# Shaping a helical minibinder against a bacterial cupin

The target is a bacterial protein containing a cupin type-1 domain, and the sequence used here may be only one domain of it.

Target sequence: MFQGSPPSSLESQMVSDPYGSIKPPFTHQLLRQKPITTSGGTVRIVDSRNFPISKTIAAALVEVKPGGMREMHWHPNNDEWQYYLTGTAKMTVFGAGGTARTFNYRAGDVGYVPFGMGHYIQNIGQTSLWFLEIFKSDRFADISLNQWMALTPPQLVKEHLHVDEAMIRALHKKKNHLS

Starting minibinder, 77 residues: ETEAQRQLRLIEAYLAAVRSSPEPDDVLAKAFNAIKKVYNIIVDPEGRKTVSEADLERFMRLAKRFDDLVYEEARAQ

Co-folded model of the target and the binder:
Amino acid sequence: MFQGSPPSSLESQMVSDPYGSIKPPFTHQLLRQKPITTSGGTVRIVDSRNFPISKTIAAALVEVKPGGMREMHWHPNNDEWQYYLTGTAKMTVFGAGGTARTFNYRAGDVGYVPFGMGHYIQNIGQTSLWFLEIFKSDRFADISLNQWMALTPPQLVKEHLHVDEAMIRALHKKKNHLS
Amino acid sequence: ETEAQRQLRLIEAYLAAVRSSPEPDDVLAKAFNAIKKVYNIIVDPEGRKTVSEADLERFMRLAKRFDDLVYEEARAQ
Repeated sequence: MFQGSPPSSLESQMVSDPYGSIKPPFTHQLLRQKPITTSGGTVRIVDSRNFPISKTIAAALVEVKPGGMREMHWHPNNDEWQYYLTGTAKMTVFGAGGTARTFNYRAGDVGYVPFGMGHYIQNIGQTSLWFLEIFKSDRFADISLNQWMALTPPQLVKEHLHVDEAMIRALHKKKNHLS
Repeated sequence: ETEAQRQLRLIEAYLAAVRSSPEPDDVLAKAFNAIKKVYNIIVDPEGRKTVSEADLERFMRLAKRFDDLVYEEARAQ
């Protein structure tokens, strides 16, 4: 079972020079990277910014705690390929033709989201859901409707809209769901 | 009527229909597609010029309502 850290037996088999003499290094210890942490889980992003050799592939290792959800989002330019590591998930994808498709996933399953399709992923199990998102890109990027609204300059919103302050506050609270 | 206003009208109609629909997730998918169209207008500098204060306020209210409905449907597992 995936545990978010290397097993002890694997650690004893590691080479003494994990990066070698070749620059840039071809290895990245993603589990040792400090995650972006929210109440709903964690995300660790690896792309060309922190792994220079990875110029055409970006990835995110995502943990969703029980009762949590990876909030609604989409990727404007890249298909998303997913590999489920542990736990159980339900993903709903909003198709371009205006139909929703919902599928269940567990360890070993592969998920796929065509670019531009909105989707969200629920942890439907009693333990943390861990899965990997992979993109053909030098940069990890997604568009979250809630995150976009929270990043819209509040000055512009307040000056040009009669938007309830409670609504703006609620948008910031929902940022604790993974993007 | 601008294109943004047309899409906002569609979003509102779809969101009003979610709870009474035999296929609420499909209705949400249609609303989402319309939301994306408004989003794309707003983030394009020329498109943004066609969006009034009132339209932007309406979009923000509808986007919040959409998100609440998505969360409710997801929670109904």

The site spans strands bearing target F94 and Y120, loops bearing M72, W74 and I143, and a helical stretch bearing L145, W148 and M149. The binder faces this largely hydrophobic surface with its second and fourth helices.

All structures and effects on binding described here are computed predictions, not laboratory measurements. Each candidate is made from the best design so far, called the baseline, and compared with it.

## E53->Q

Binder E53, in helix 4, lies against target H160. Replacing it with glutamine leaves predicted binding about the same, and the baseline stands. Q53 finds no steady partner and binder I35 loses its contact with target L145, which suggests that neither contact contributes much here.

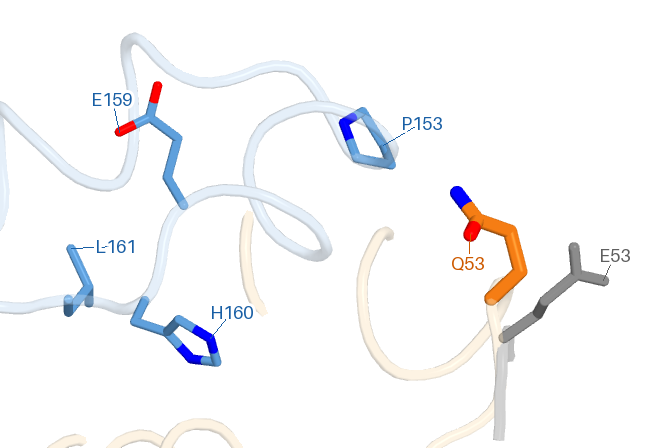
E53->Q is shown with the old side chain in gray, the new one in orange and target P153, E159, H160 and L161 in blue. Each close-up shows one of several predicted models, with close polar atoms joined by dashes; the text follows the consensus of the predictions, so the two can differ.

## D26->P, L56->F and Q77->L

Binder D26 touches target T99 and hydrogen-bonds to the backbone of A100, while binder L56 and Q77 meet target L161 and K90, respectively. Predicted binding is far weaker, and the candidate is dropped. It cannot be placed reliably on the target. Proline cannot reproduce aspartate's side-chain hydrogen bond, but any of the mutations could be responsible.

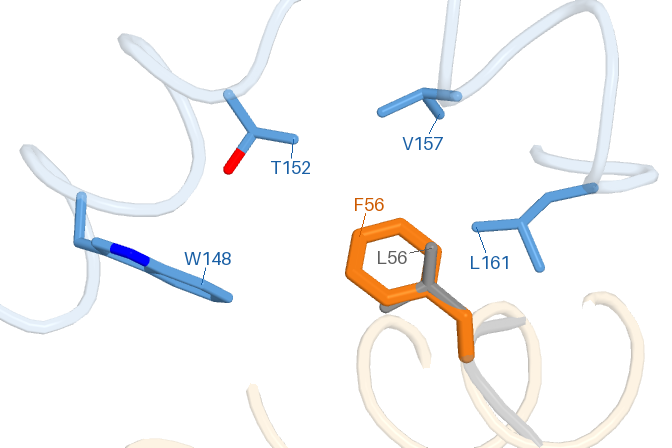
L56->F is overlaid on the earlier pose beside target W148, T152, V157 and L161.

## V70->W

In helix 4, binder V70 rests against target M72 and Y120. Tryptophan makes predicted binding much weaker, so valine stays. No dependable binding arrangement emerges, probably because the indole is too large for the space valine occupies.

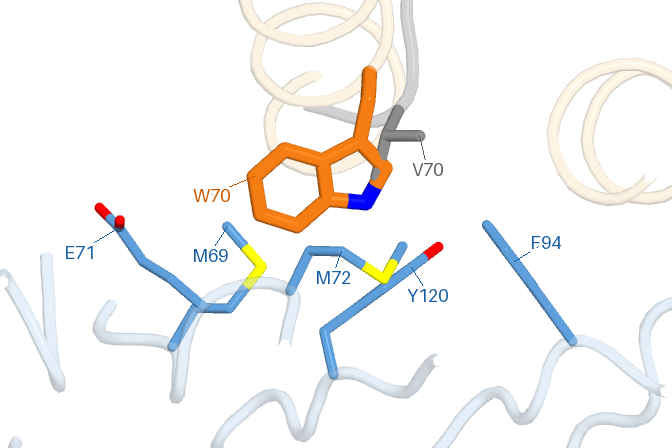
V70->W appears with target M69, M72, F94 and Y120.

## F32->D, A54->N and K64->H

Binder F32 sits among target M72, W74, F94 and G118; binder A54 has no steady partner, and K64 only grazes target M149. This candidate is discarded with far weaker predicted binding. Its placement is uncertain. Burying a carboxylate in a hydrophobic pocket is a plausible cause, although that mutation is not tested alone.

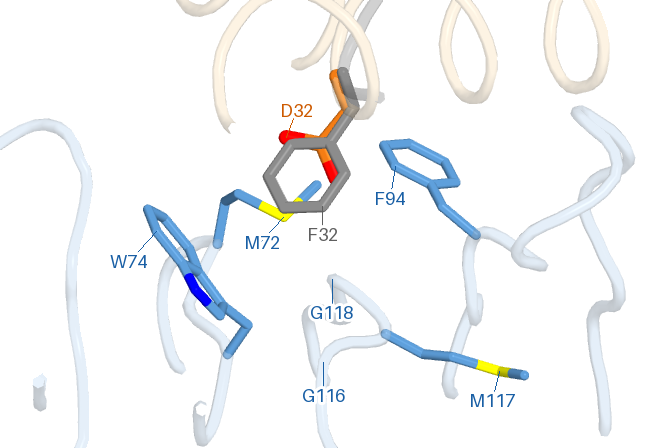
F32->D is overlaid on the earlier pose among target M72, W74, F94 and G118.

## N40->Y

Binder N40, in helix 2, makes no lasting contact with the target. With tyrosine there, predicted binding is stronger, and the candidate becomes the baseline. Y40 hydrogen-bonds to target W74 and touches L171, while the binder shifts and its D67 meets target M149. The longer side chain seems to bridge a gap that asparagine cannot.

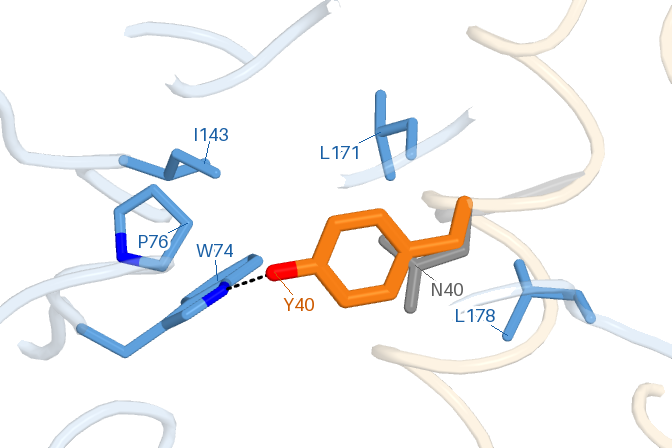
N40->Y is shown near target W74, P76 and L171, with the old binder overlaid on the new pose.

## D25->L, Y39->F and M60->L

Binder D25 touches target A100, binder Y39 meets target W74 and I143, and binder M60 lies against target W148 and M149. Predicted binding is essentially unchanged, so the mutations are not kept. L25 only brushes the strands, F39 adds target W148, and L60 loses target M149. Binder N33 also loses a hydrogen bond to target G95. Small gains and losses may cancel.

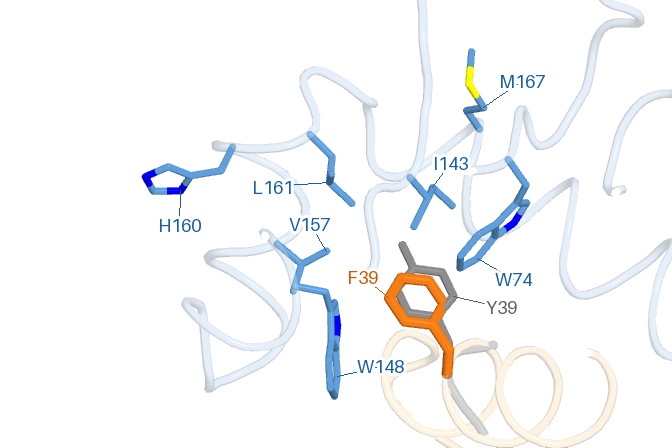
Y39->F is drawn with target W74, I143, W148 and H160.

## F32->L

The ring of binder F32 contacts target M72, W74, F94 and G118. Leucine gives weaker predicted binding and is not retained. L32 keeps only target F94 and G118, and new contacts elsewhere, with target A96 and V157, do not compensate. Hydrophobicity alone appears insufficient: the pocket probably needs the breadth of a ring.

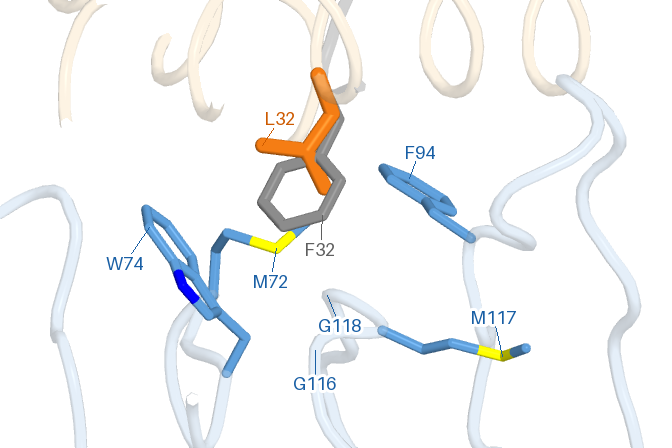
F32->L is seen among target M72, W74, F94 and G118.

## F32->M, D67->I and A74->L

Binder F32 occupies that same pocket, and D67 touches target M149. Binder A74 lies against target Y120 and Q122, its backbone hydrogen-bonded to the latter. Predicted binding becomes far weaker, leaving the baseline in place. With no trustworthy pose, the cause is unresolved, though loss of the ring and crowding at position 74 are both plausible.

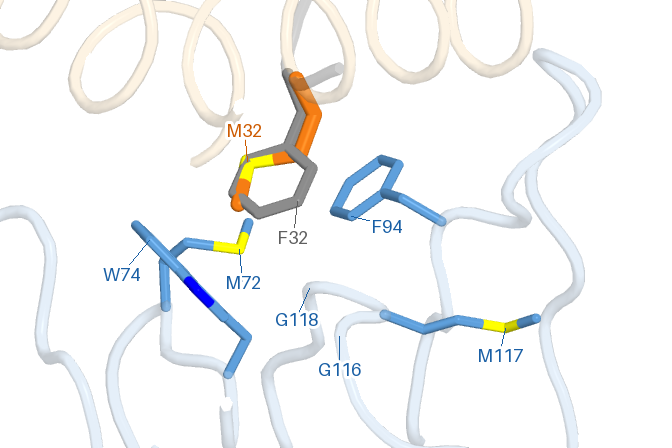
F32->M is shown with target M72, W74, F94 and M117.

## E57->K

Binder E57, in helix 4, has no steady target partner. Reversing its charge makes predicted binding stronger, and K57 is carried forward. Lysine has no steady partner either, so the contacts do not explain the gain.

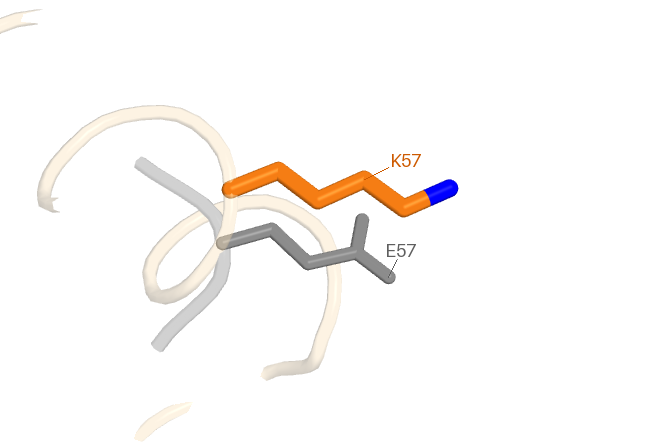
E57->K is shown with no target residue near enough to draw.

## D25->L, I35->V and Y39->F

Binder D25 touches target A100, and binder I35 grazes target W148. Binder Y39 now contacts target W74, I143, W148 and H160, with a hydrogen bond to the histidine. Together the mutations give stronger predicted binding and form the new baseline.

V35 settles against target L145, F39 keeps the tyrosine's partners except H160, and L25 skims the strands. Binder K64 gains target M149, while some contacts elsewhere lapse. Since D25->L and Y39->F appeared earlier without benefit, a better fit of valine is a reasonable inference, but no candidate isolates it.

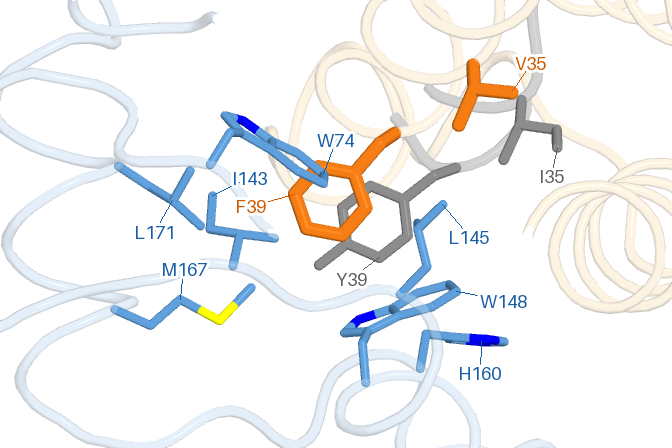
Y39->F and I35->V appear beside target W74, I143, L145 and W148.

## A74->Y

Binder A74 now sits against target M69 and Y120, with its backbone hydrogen-bonded to target Q122. Predicted binding is much weaker with tyrosine, so alanine remains. Y74 keeps only target Y120, and binder R75 loses a hydrogen bond to the backbone of target G67. Despite contacts gained elsewhere, the bulky ring probably holds this end of the helix away from the target.

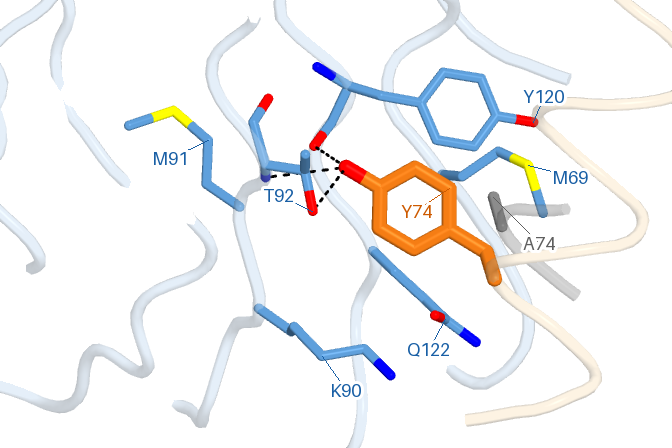
A74->Y is drawn with target M69, K90, Y120 and Q122.

## F39->Y

Binder F39 lies among target W74, I143 and W148. Restoring tyrosine makes no appreciable difference to predicted binding, and the baseline keeps F39. Y39 has the same partners, and binder I42 gains target W148. The hydroxyl thus appears dispensable.

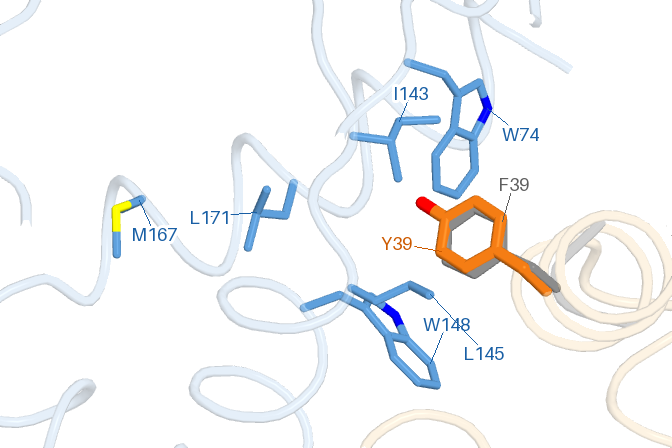
F39->Y is shown beside target W74, I143 and W148.

## V43->Y

Binder V43 only just reaches target L161 and L171. Predicted binding holds level with tyrosine, which is not adopted. Y43 hydrogen-bonds to target W148 and touches L161 and V163. These added contacts bring no evident benefit, perhaps because accommodating the ring has an offsetting cost.

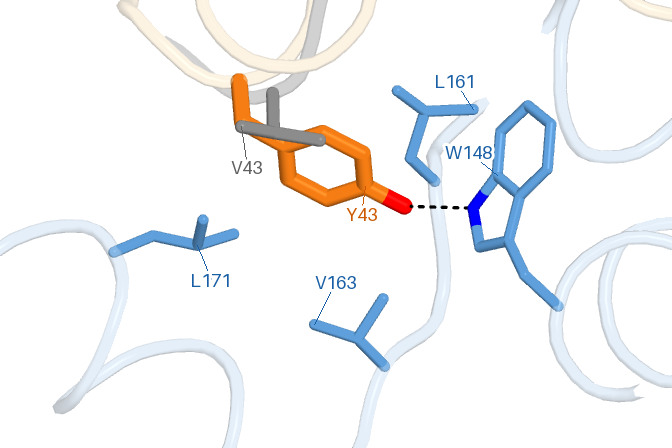
V43->Y appears with target W148, L161, V163 and L171.

## N33->Y, F39->Y and M60->F

Binder N33 hydrogen-bonds to the backbone of target A96. Binder F39 meets target W74, I143 and W148, and binder M60 touches target W148, M149 and T152. Predicted binding is stronger, and all three mutations enter the baseline.

Y33 lies along target F94, G95 and A96, hydrogen-bonding to the backbones of F94 and A96. Y39 keeps the same partners, F60 covers target W148 and M149, and binder F32 and I42 gain target M117 and W148, respectively. Because F39->Y alone is neutral, the gain probably involves Y33, F60 or both.

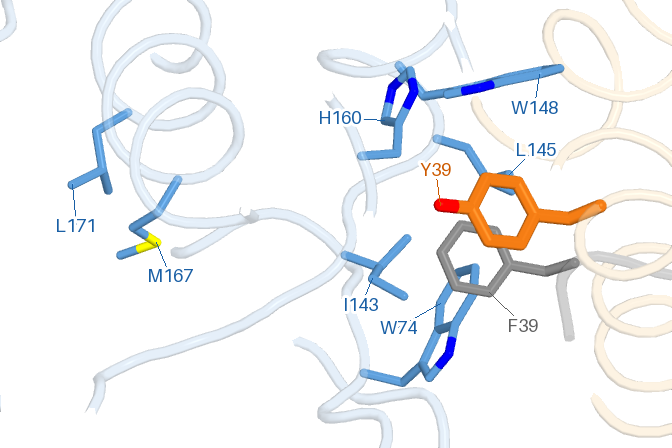
F39->Y is seen with target W74, I143, L145 and W148.

## D26->V, F66->I and D67->W

Binder D26 touches target T99 and bonds to the A100 backbone, binder F66 rests on target M72 and L145, and binder D67 lies near the like charge of target E71. The combination yields far weaker predicted binding and is set aside.

V26 scarcely reaches the target and I66 disengages, while W67 takes over target M72 and L145. Binder K30 and Y33 lose their hydrogen bonds to target G98 and A96. A loosened hold on this stretch of backbone may outweigh any relief of repulsion, though the effects cannot be separated.

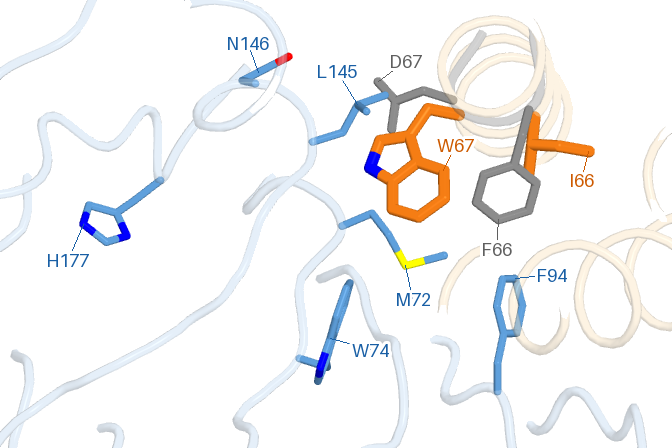
D67->W and F66->I are drawn with target M72, W74, F94 and L145.

## Y71->F

Binder Y71 leans on target M69. Without the hydroxyl, predicted binding is about the same, and tyrosine stays. F71 still meets target M69, suggesting that the ring supplies this contact, although binder K64 loses target M149.

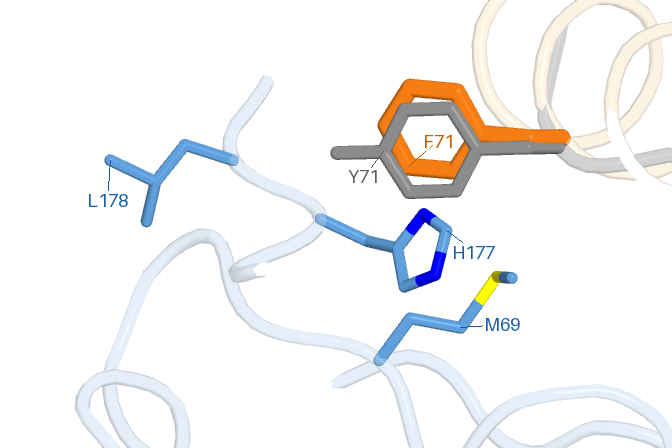
Y71->F is shown near target M69, H177 and L178.

## K36->R

Binder K36 runs along target W74 and hydrogen-bonds to the backbone of G116. Arginine leaves predicted binding much as it was, so the baseline is retained. R36 preserves both interactions and also lies against target G116, so either long, basic side chain seems to serve.

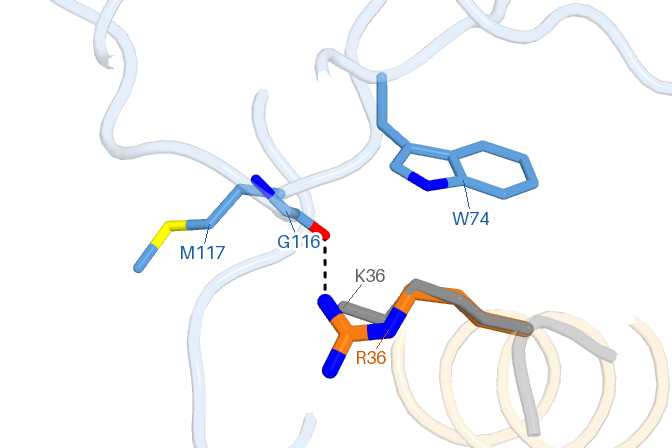
K36->R appears beside target W74, G116 and M117.

## The resulting design and the target's preferences

The best design is the baseline established by N33->Y, F39->Y and M60->F. It differs from the start by D25->L, N33->Y, I35->V, N40->Y, E57->K and M60->F. Its predicted binding is far stronger than that of the starting design, and its interface is modelled with confidence.

Final sequence: ETEAQRQLRLIEAYLAAVRSSPEPLDVLAKAFYAVKKVYYIIVDPEGRKTVSEADLKRFFRLAKRFDDLVYEEARAQ

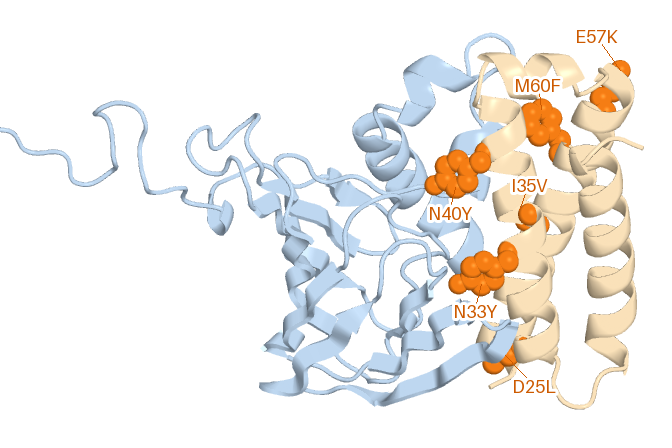
The whole complex shows the target in pale blue and the binder in pale orange, with side chains that differ from the start as orange spheres.

On binder helix 2, the predictions favor aromatic side chains: phenylalanine at 32 among target M72, W74 and F94, tyrosine at 40 reaching target W74, and either ring at 39. Binder D26, K30 and Y33 hydrogen-bond to the target backbone, as does lysine or arginine at 36. Binder Y33, V35 and F60 fit the modelled interface but are supported only in combinations, and the preference for K57 remains unexplained.

On helix 4, the favored design sets binder F59, F60 and F66 against the surface formed by target W148, M149, L145 and M72, with a ring at binder position 71 against target M69. Binder positions 70 and 74, beside target Y120, appear to need small side chains. The predictions argue against large rings at those two positions, against a smaller side chain at 32 and, less certainly, against placing a charge there or giving up the hydrogen bond made by binder D26.